# A nanobody against a Bacteroidales DUF3127 protein

## The starting design

The starting design is a nanobody (VHH) modelled against the strands and adjoining loops of a DUF3127 domain-containing protein from Bacteroidales.

Target: MEITGIIKKIYPLQEGTSKSTGNKWKSMEFLLETEDRYPQSACLQLMNDNCTRFEIKEGDKVKVQFDLKAREWDNKAYNTLNAWKVDKVQ

Starting nanobody: QVQLVEYGGGSVQAGGYLRLSCVASGSLLSLYIVGWYRQAPGKERELVASIDRAGSTNYADSVKGRFTISRDNAKNTVYLQMNSLKPEDTAVYYCAAFYPGIPDDDYWGQGTQVTVSS

Predicted starting complex, target first:
């Protein structure tokens, strides 16, 4: 899936160790807002090496390619937008 | 790595109050969904209260109006204010933190005992 917009906020890098695999992970989330008449916003997640691969900053206009994933925790569902490609535009 | 430690447990009389704290290190709790759970002897662990990243809260029916969950991001701490305590609130209380983007990775504290005498 694909979305284009302005990076409004980049949240601090998160790190941990997977309970099920023992592998270390990194995650960096950013808020994207579309440039439509009625702007939409999405929180996108970069995982592991992608946290450093794309060198994003607040104010960048980007095209983001992502996958949708959902997880259930304690009888509620939470969406995750996993970004796998970020291209600066303009 | 997120490490969670619960504080504030103890013994009180019915009708009393306690305030539990869940203090995190190694990561920012503000990016996690945080829940308080409790487990009494011989019973299954149950969610008591949760707070999401936007500050939206949820409560078990048994504690609505008596317990309040809150978050202080500056102190990297989530609180559970427990008022009007009842003997059936007696349990070990656990703090748990969940990050939806990472499968099977929720983090748990060791728990703190709350005992309410009649």
């Amino acid at each position: 899936m694909e979305i284009t917009g302005i990076i409004k906020k980049i949240y601090p890098l998160q790190e941990g160790t997977s309970k099920s695999t023992g592998n270390k992970w990194k995650s960096m989330e950013f808020l994207l807002e579309t440039e439509d008449r009625y702007p939409q916003s999405a929180c996108l997640q970069l995982m592991n090496d992608n946290c450093t691969r794309f060198e994003i900053k607040e104010g960048d206009k980007v095209k983001v390619q992502f996958d949708l994933k959902a997880r259930e925790w304690d009888n509620k569902a939470y969406n995750t937008l996993n970004a796998w490609k970020v291209d600066k535009v303009q | 790595q997120v490490q969670l430690v619960e504080y504030g447990g103890g013994s009180v009389q019915a009708g009393g109050y306690l305030r539990l704290s869940c203090v995190a290190s190694g990561s920012l709790l503000s990016l996690y969904i945080v829940g308080w759970y409790r487990q009494a002897p011989g019973k299954e662990r149950e969610l008591v209260a949760s707070i999401d990243r936007a500050g939206s809260t949820n409560y078990a029916d048994s504690v609505k109006g008596r317990f309040t969950i809150s978050r202080d991001n500056a102190k990297n701490t989530v609180y559970l204010q427990m008022n009007s305590l009842k003997p059936e609130d007696t349990a070990v209380y656990y703090c748990a933190a969940f990050y939806p983007g990472i499968p099977d990775d929720d983090y748990w504290g060791q728990g703190t005992q709350v005992t309410v005498s009649s």

All structures and effects on binding here are computed, not measured. Numbering runs sequentially along each chain and follows no antibody scheme.

CDR3 supplies much of the interface. Its Tyr99 lies against target Trp25 and hydrogen-bonds to target Ser27 and Glu29, while its Phe98 rests on target Arg71, Trp73 and Tyr78. From CDR1, Leu28 meets target Pro12 and Ile33 meets target Trp73 and Tyr78. CDR2's Arg53 forms a salt bridge with target Glu29.

Each design is built from the best one so far, called the parent sequence.

## Design 1: P100H and P103R

Our model estimates that P100H with P103R diminishes binding, so the parent sequence stays. In CDR3, Pro100 rests on target Tyr78, and Pro103 grazes target Ser18 and Arg71. The variant cannot be placed reliably. Removing both prolines may loosen the loop, and the new arginine may repel target Arg71, but neither effect is isolated.

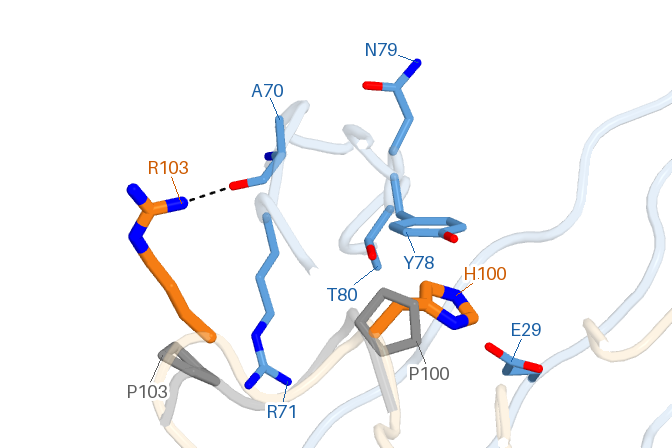
P100H and P103R near target Arg71, Tyr78 and Thr80, with old side chains gray, new ones orange and target residues blue. These views use one predicted model apiece and draw its polar contacts as dashes; the text counts only contacts that most of the models share.

## Design 2: S27A and I102V

S27A with I102V versus the parent sequence: the predicted advantage goes to the variant, and both swaps carry forward. CDR1 position 27 only brushes target Gln14, before and after. In CDR3, the smaller valine keeps isoleucine's packing against target Trp25 and Met47 and its backbone hydrogen bond to target Arg71. These unchanged contacts do not explain the gain.

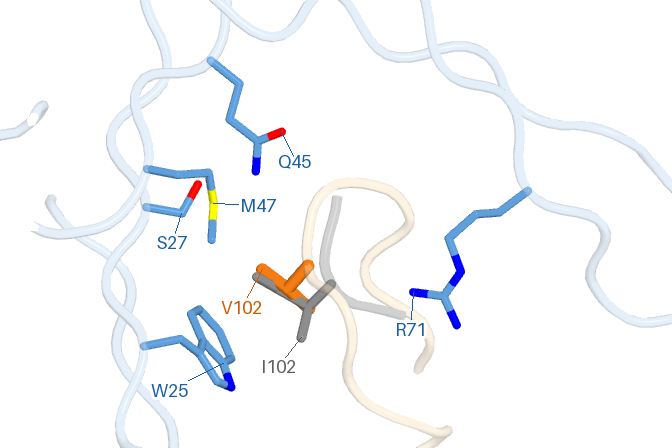
I102V beside target Trp25, Met47 and Arg71.

## Design 3: F98I

The binder with F98I is expected to bind less avidly than the parent sequence, and is set aside. CDR3's Phe98 lies against target Arg71 and Trp73, and the variant's placement is uncertain. In this version of the loop, the broad ring may give support that isoleucine cannot.

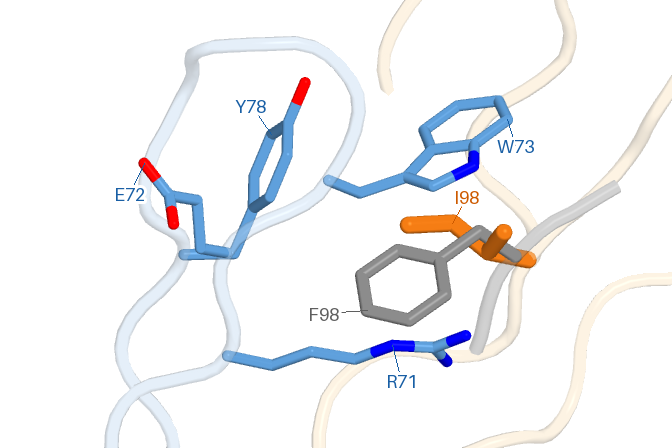
F98I near target Arg71, Trp73 and Tyr78.

## Design 4: Y32L and P100Q

Benchmarked against the parent sequence, Y32L with P100Q ranks far lower for predicted binding and is dropped. CDR1's Tyr32 skims target Gln14 and Trp25, while CDR3's Pro100 sits on target Tyr78 and Thr80. No dependable arrangement emerges for the variant. Polar glutamine may suit that patch poorly, though losing the tyrosine could matter too.

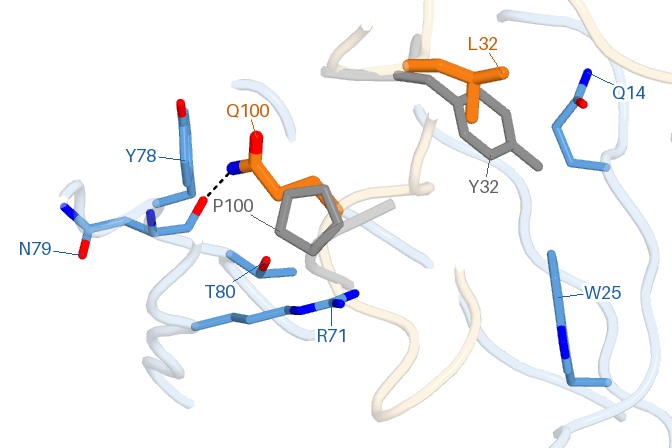
Y32L and P100Q with target Gln14, Trp25, Tyr78 and Thr80.

## Design 5: P100I and Y107S

Our model estimates that P100I with Y107S boosts binding, making this the parent sequence. In CDR3, Ile100 lies against target Arg71, Trp73 and Tyr78 and makes a backbone hydrogen bond to that arginine. Unlike proline, isoleucine has a backbone NH to offer alongside its nonpolar side chain. Binder Ser107 gives up tyrosine's packing and hydrogen bond with target Trp25.

Elsewhere, binder Tyr32, Ser50 and Asp52 engage target Gln14, Trp73 and Tyr78 respectively, while framework Tyr37 leaves target Trp73 and Asp74. The nanobody seems to resettle, and neither swap can take sole credit.

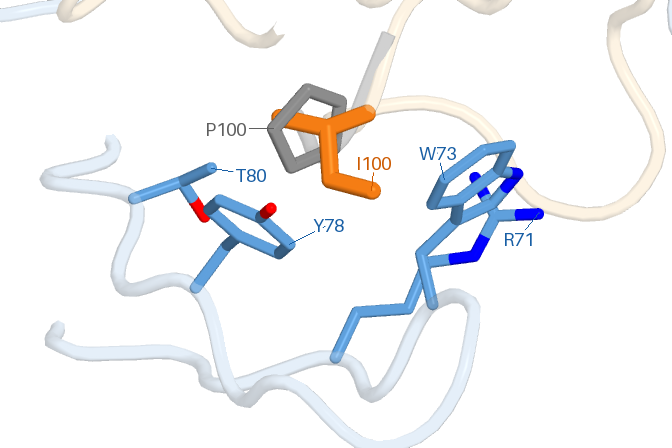
P100I among target Arg71, Trp73, Tyr78 and Thr80.

## Design 6: S50H

S50H versus the parent sequence: the parent has the predicted advantage and stays. In CDR2, His50 keeps serine's contact with target Trp73 and adds a hydrogen bond to target Asp74. However, binder Leu47, Asp52 and Ile100 lose interactions with target Asp74, Tyr78 and Arg71 respectively. The larger ring probably displaces more than its new bond repays.

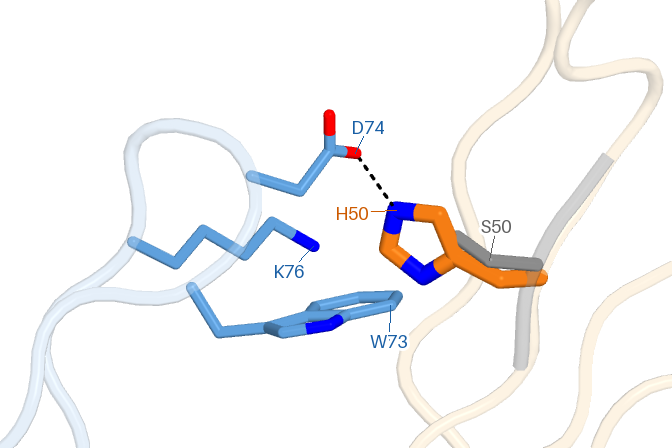
S50H beside target Trp73, Asp74 and Lys76.

## Design 7: F98I

The binder with F98I is expected to bind more avidly than the current parent sequence, and replaces it. Ile98 rests on target Trp73, as phenylalanine does. Further along CDR3, Val102 gains packing with target Met47, and Asp104 gains hydrogen bonds to target Ser18 and the Lys19 backbone.

The same swap loses in Design 3, where Phe98 also contacts target Arg71. With binder Ile100 now covering that arginine, the ring may be dispensable. A swap's value depends on its neighbours.

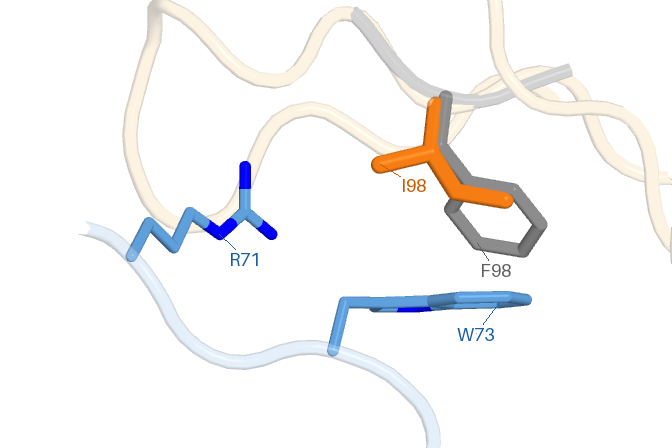
F98I beside target Arg71 and Trp73.

## Design 8: G101Q

Benchmarked against the parent sequence, G101Q ranks about equally for predicted binding and is not kept. CDR3's Gly101 hardly reaches the target, whereas glutamine packs against and hydrogen-bonds to target Thr80, with backbone bonds to target Gln45 and Arg71. Binder Gln1, Tyr99 and Asp104 lose hydrogen bonds, which plausibly cancels the gain.

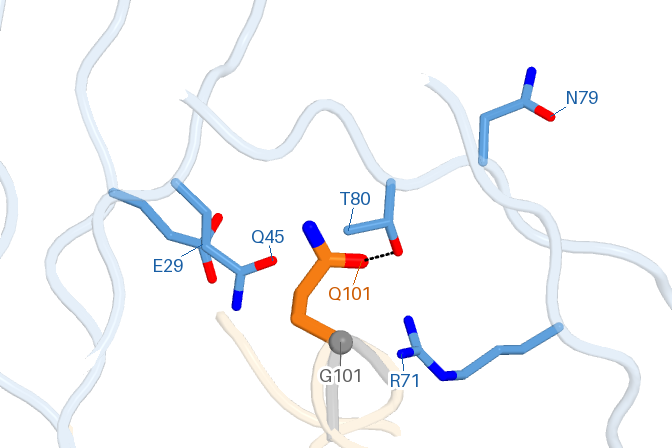
G101Q near target Gln45, Arg71 and Thr80.

## Design 9: I33N and G101Q

Our model estimates that I33N with G101Q leaves binding about unchanged, so the parent sequence stands. Binder Gln101 again engages target Gln45, Arg71 and Thr80. In CDR1, polar Asn33 keeps isoleucine's contact with target Trp73 but loses target Tyr78. Since G101Q alone also ties, position 33 appears fairly tolerant.

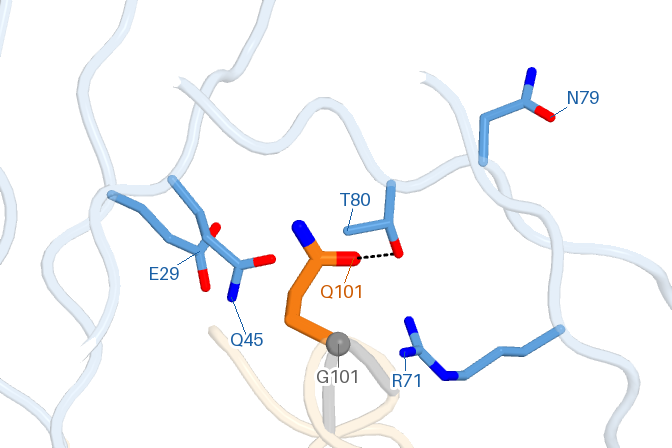
G101Q with target Glu29, Gln45, Arg71 and Thr80.

## Design 10: D52L and D104W

D52L with D104W versus the parent sequence: the parent stays, with a large predicted advantage. In CDR2, Leu52 still touches target Tyr78 but loses aspartate's hydrogen bond to it and the salt bridge to target Lys76. In CDR3, Trp104 abandons aspartate's hydrogen bonds with target Ser18, Lys19 and Ser20 and lies on target Arg71. Binder Tyr99 and Ile100 also lose their backbone bonds to that arginine. Hydrophobic bulk seems a poor substitute for these polar contacts.

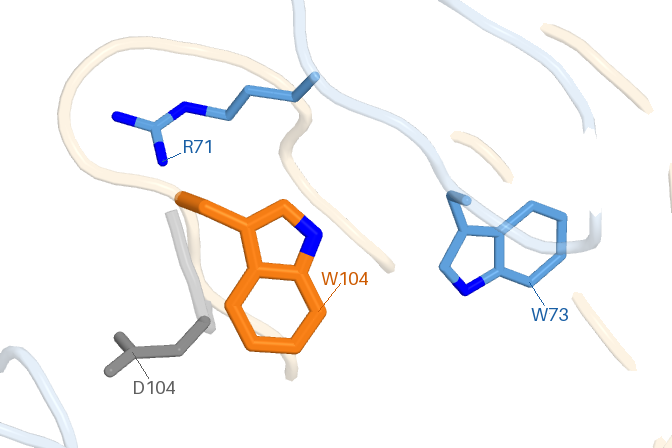
D104W near target Arg71 and Trp73, with the old binder laid onto the new pose.

## Design 11: D52H

The binder with D52H is expected to bind less avidly than the parent sequence, and is discarded. His52 preserves the packing and hydrogen bond with target Tyr78, but the salt bridge to target Lys76 disappears, as does binder Ser56's bond to that lysine. This points to the negative charge as the useful feature here.

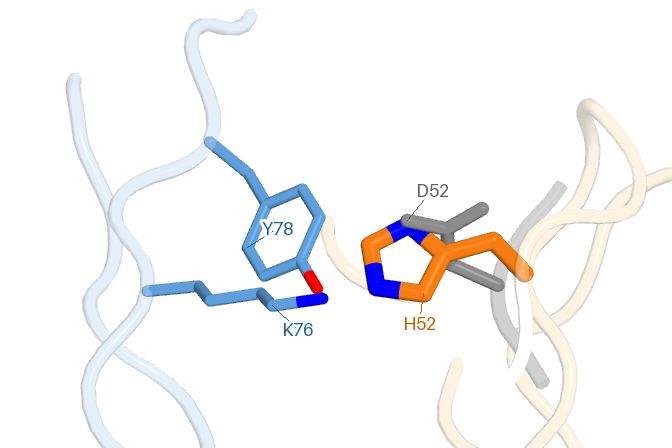
D52H beside target Lys76 and Tyr78.

## Design 12: N58F and D104W

Benchmarked against the parent sequence, N58F with D104W ranks far lower for predicted binding, and neither swap is kept. In CDR2, Phe58 cannot reproduce asparagine's hydrogen bond to target Asp74. Binder Trp104 leans on target Ser20 without any of aspartate's hydrogen bonds. D104W is a shared suspect with Design 10, although neither design tests it alone.

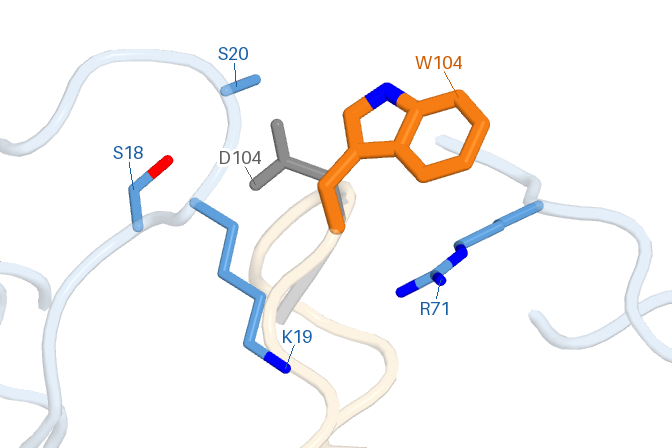
D104W near target Ser18, Lys19 and Ser20.

## Design 13: L28N and R53K

Our model estimates that L28N with R53K diminishes binding, leaving the parent sequence in place. CDR2's Lys53 preserves the salt bridge to target Glu29. CDR1's Asn28 loses leucine's packing against target Pro12 and its backbone bond to target Gln14, and distant binder Asp104 sheds hydrogen bonds. Losing the nonpolar leucine looks the likelier cause, but this is not isolated.

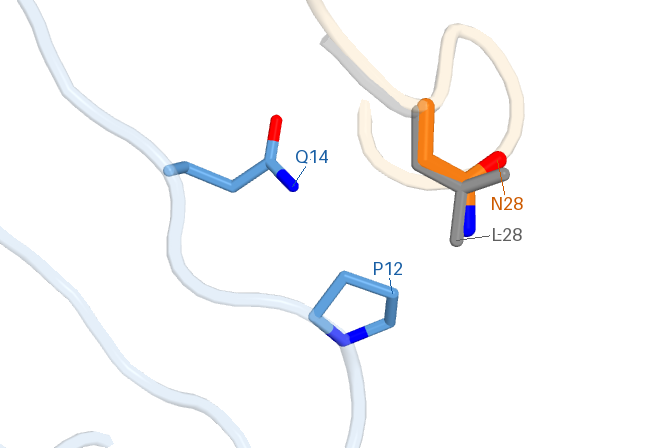
L28N beside target Pro12 and Gln14.

## Design 14: V102G

V102G versus the parent sequence: roughly a tie in predicted binding, so valine stays. Glycine gives up packing with target Trp25 and Met47 and the backbone bond to target Arg71. Its CDR3 neighbours appear to compensate, as Pro103 settles against target Ser18 and Trp25, and Gly101 gains a backbone bond to target Gln45.

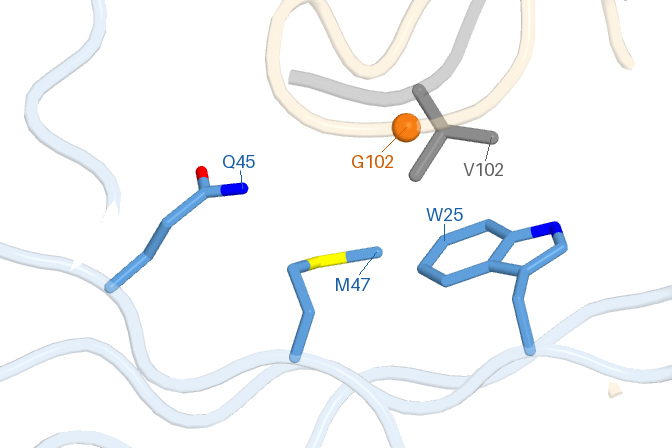
V102G near target Trp25, Gln45 and Met47.

## Design 15: Y32F

The binder with Y32F is expected to bind less avidly than the parent sequence, so tyrosine remains. Removing this CDR1 hydroxyl removes the hydrogen bond to target Gln14, leaving only a glancing contact. Binder Val102 and Asp104 also lose interactions, suggesting that the bond helps position the wider interface.

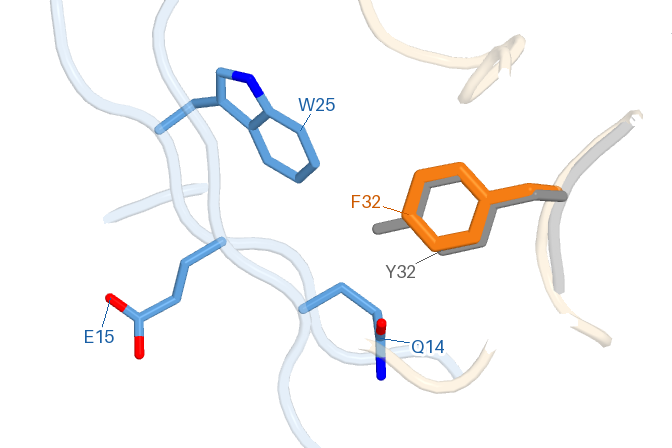
Y32F near target Gln14, Glu15 and Trp25.

## Design 16: D105G

Benchmarked against the parent sequence, D105G ranks higher for predicted binding and carries forward. CDR3's Asp105 presses against target Trp25, which glycine scarcely reaches. Binder Gly101 gains a backbone bond to target Gln45, although binder Gln1 and Asp104 lose interactions with target Gly16 and Lys19 respectively. Removing a charge from an aromatic surface, or freeing the loop to bend, may explain the gain.

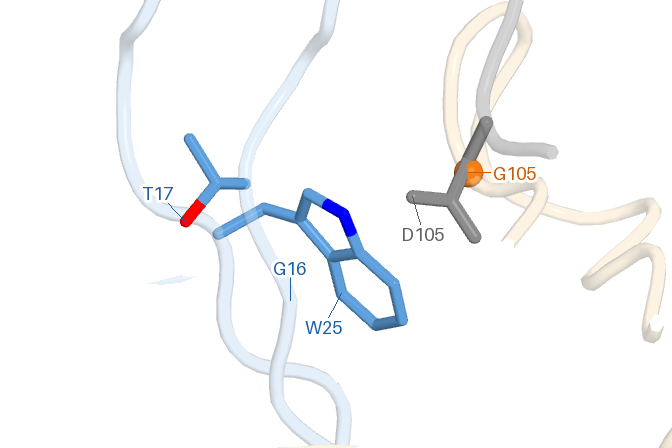
D105G near target Gly16, Thr17 and Trp25.

## Design 17: Y99W and V102A

Our model estimates that Y99W with V102A sharply diminishes binding, and both CDR3 swaps are dropped. Trp99 occupies tyrosine's site but trades the hydrogen bond to target Glu29 for one to target Gln45. Ala102 keeps target Trp25 and loses target Met47. Because glycine at 102 is tolerated in an earlier parent, suspicion falls mainly on losing tyrosine's pairing with the carboxylate.

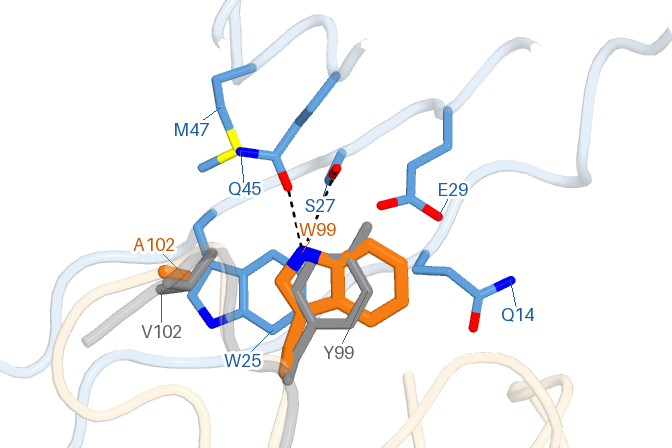
Y99W and V102A among target Trp25, Glu29, Gln45 and Met47.

## Design 18: A27S

A27S versus the parent sequence: the predicted advantage lies with the parent, so alanine stays. The restored CDR1 serine hydrogen-bonds to target Gln14, but binder Leu28 loses its backbone bond to that residue. The hydroxyl may compete with a more useful interaction, which suggests that S27A contributes to the gain in Design 2.

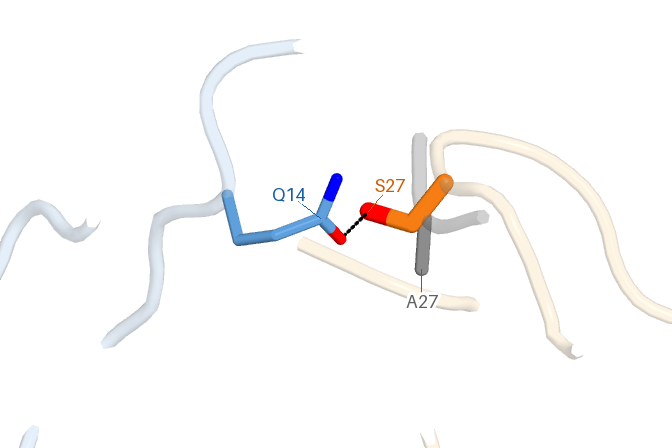
A27S beside target Gln14.

## The final design

Design 16 is the overall best, carrying S27A, F98I, P100I, I102V, D105G and Y107S. Its predicted binding is far better than the starting design's, and its interface is modelled with confidence.

Final sequence: QVQLVEYGGGSVQAGGYLRLSCVASGALLSLYIVGWYRQAPGKERELVASIDRAGSTNYADSVKGRFTISRDNAKNTVYLQMNSLKPEDTAVYYCAAIYIGVPDGDSWGQGTQVTVSS

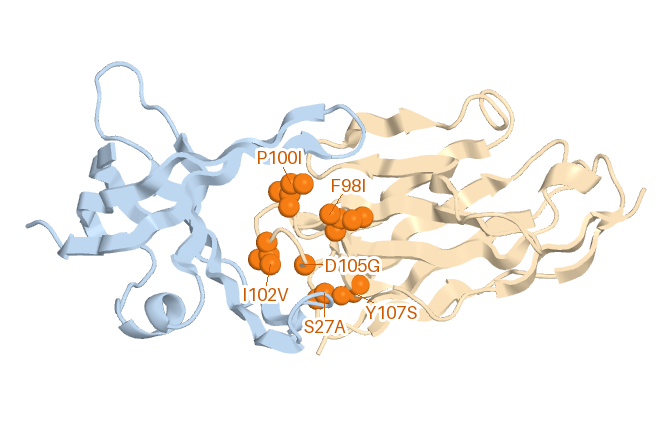
The final complex, with the target pale blue, the binder pale orange and side chains that differ from the start as orange spheres.

## What this target wants from a binder

The predictions favor nonpolar CDR3 side chains around target Trp73 and Tyr78, with Ile98 preferred in the loop that already carries Ile100. They also favor CDR3 backbone bonds to target Arg71, and a tyrosine at binder position 99 reaching target Ser27 and Glu29.

Around this core, they favor matched polar partners: binder Asp52 for target Lys76, binder Tyr32 for target Gln14, and probably binder Asp104 for target Ser18 and Ser20. Paired swaps also suggest keeping binder Leu28 and Asn58. Small residues suit binder positions 27 (alanine) and 105 (glycine), while 33, 101 and 102 tolerate some change.

The predictions disfavor replacing the polar partners with hydrophobic bulk, crowding binder position 50, and adding a hydrogen bond at the cost of neighbouring contacts.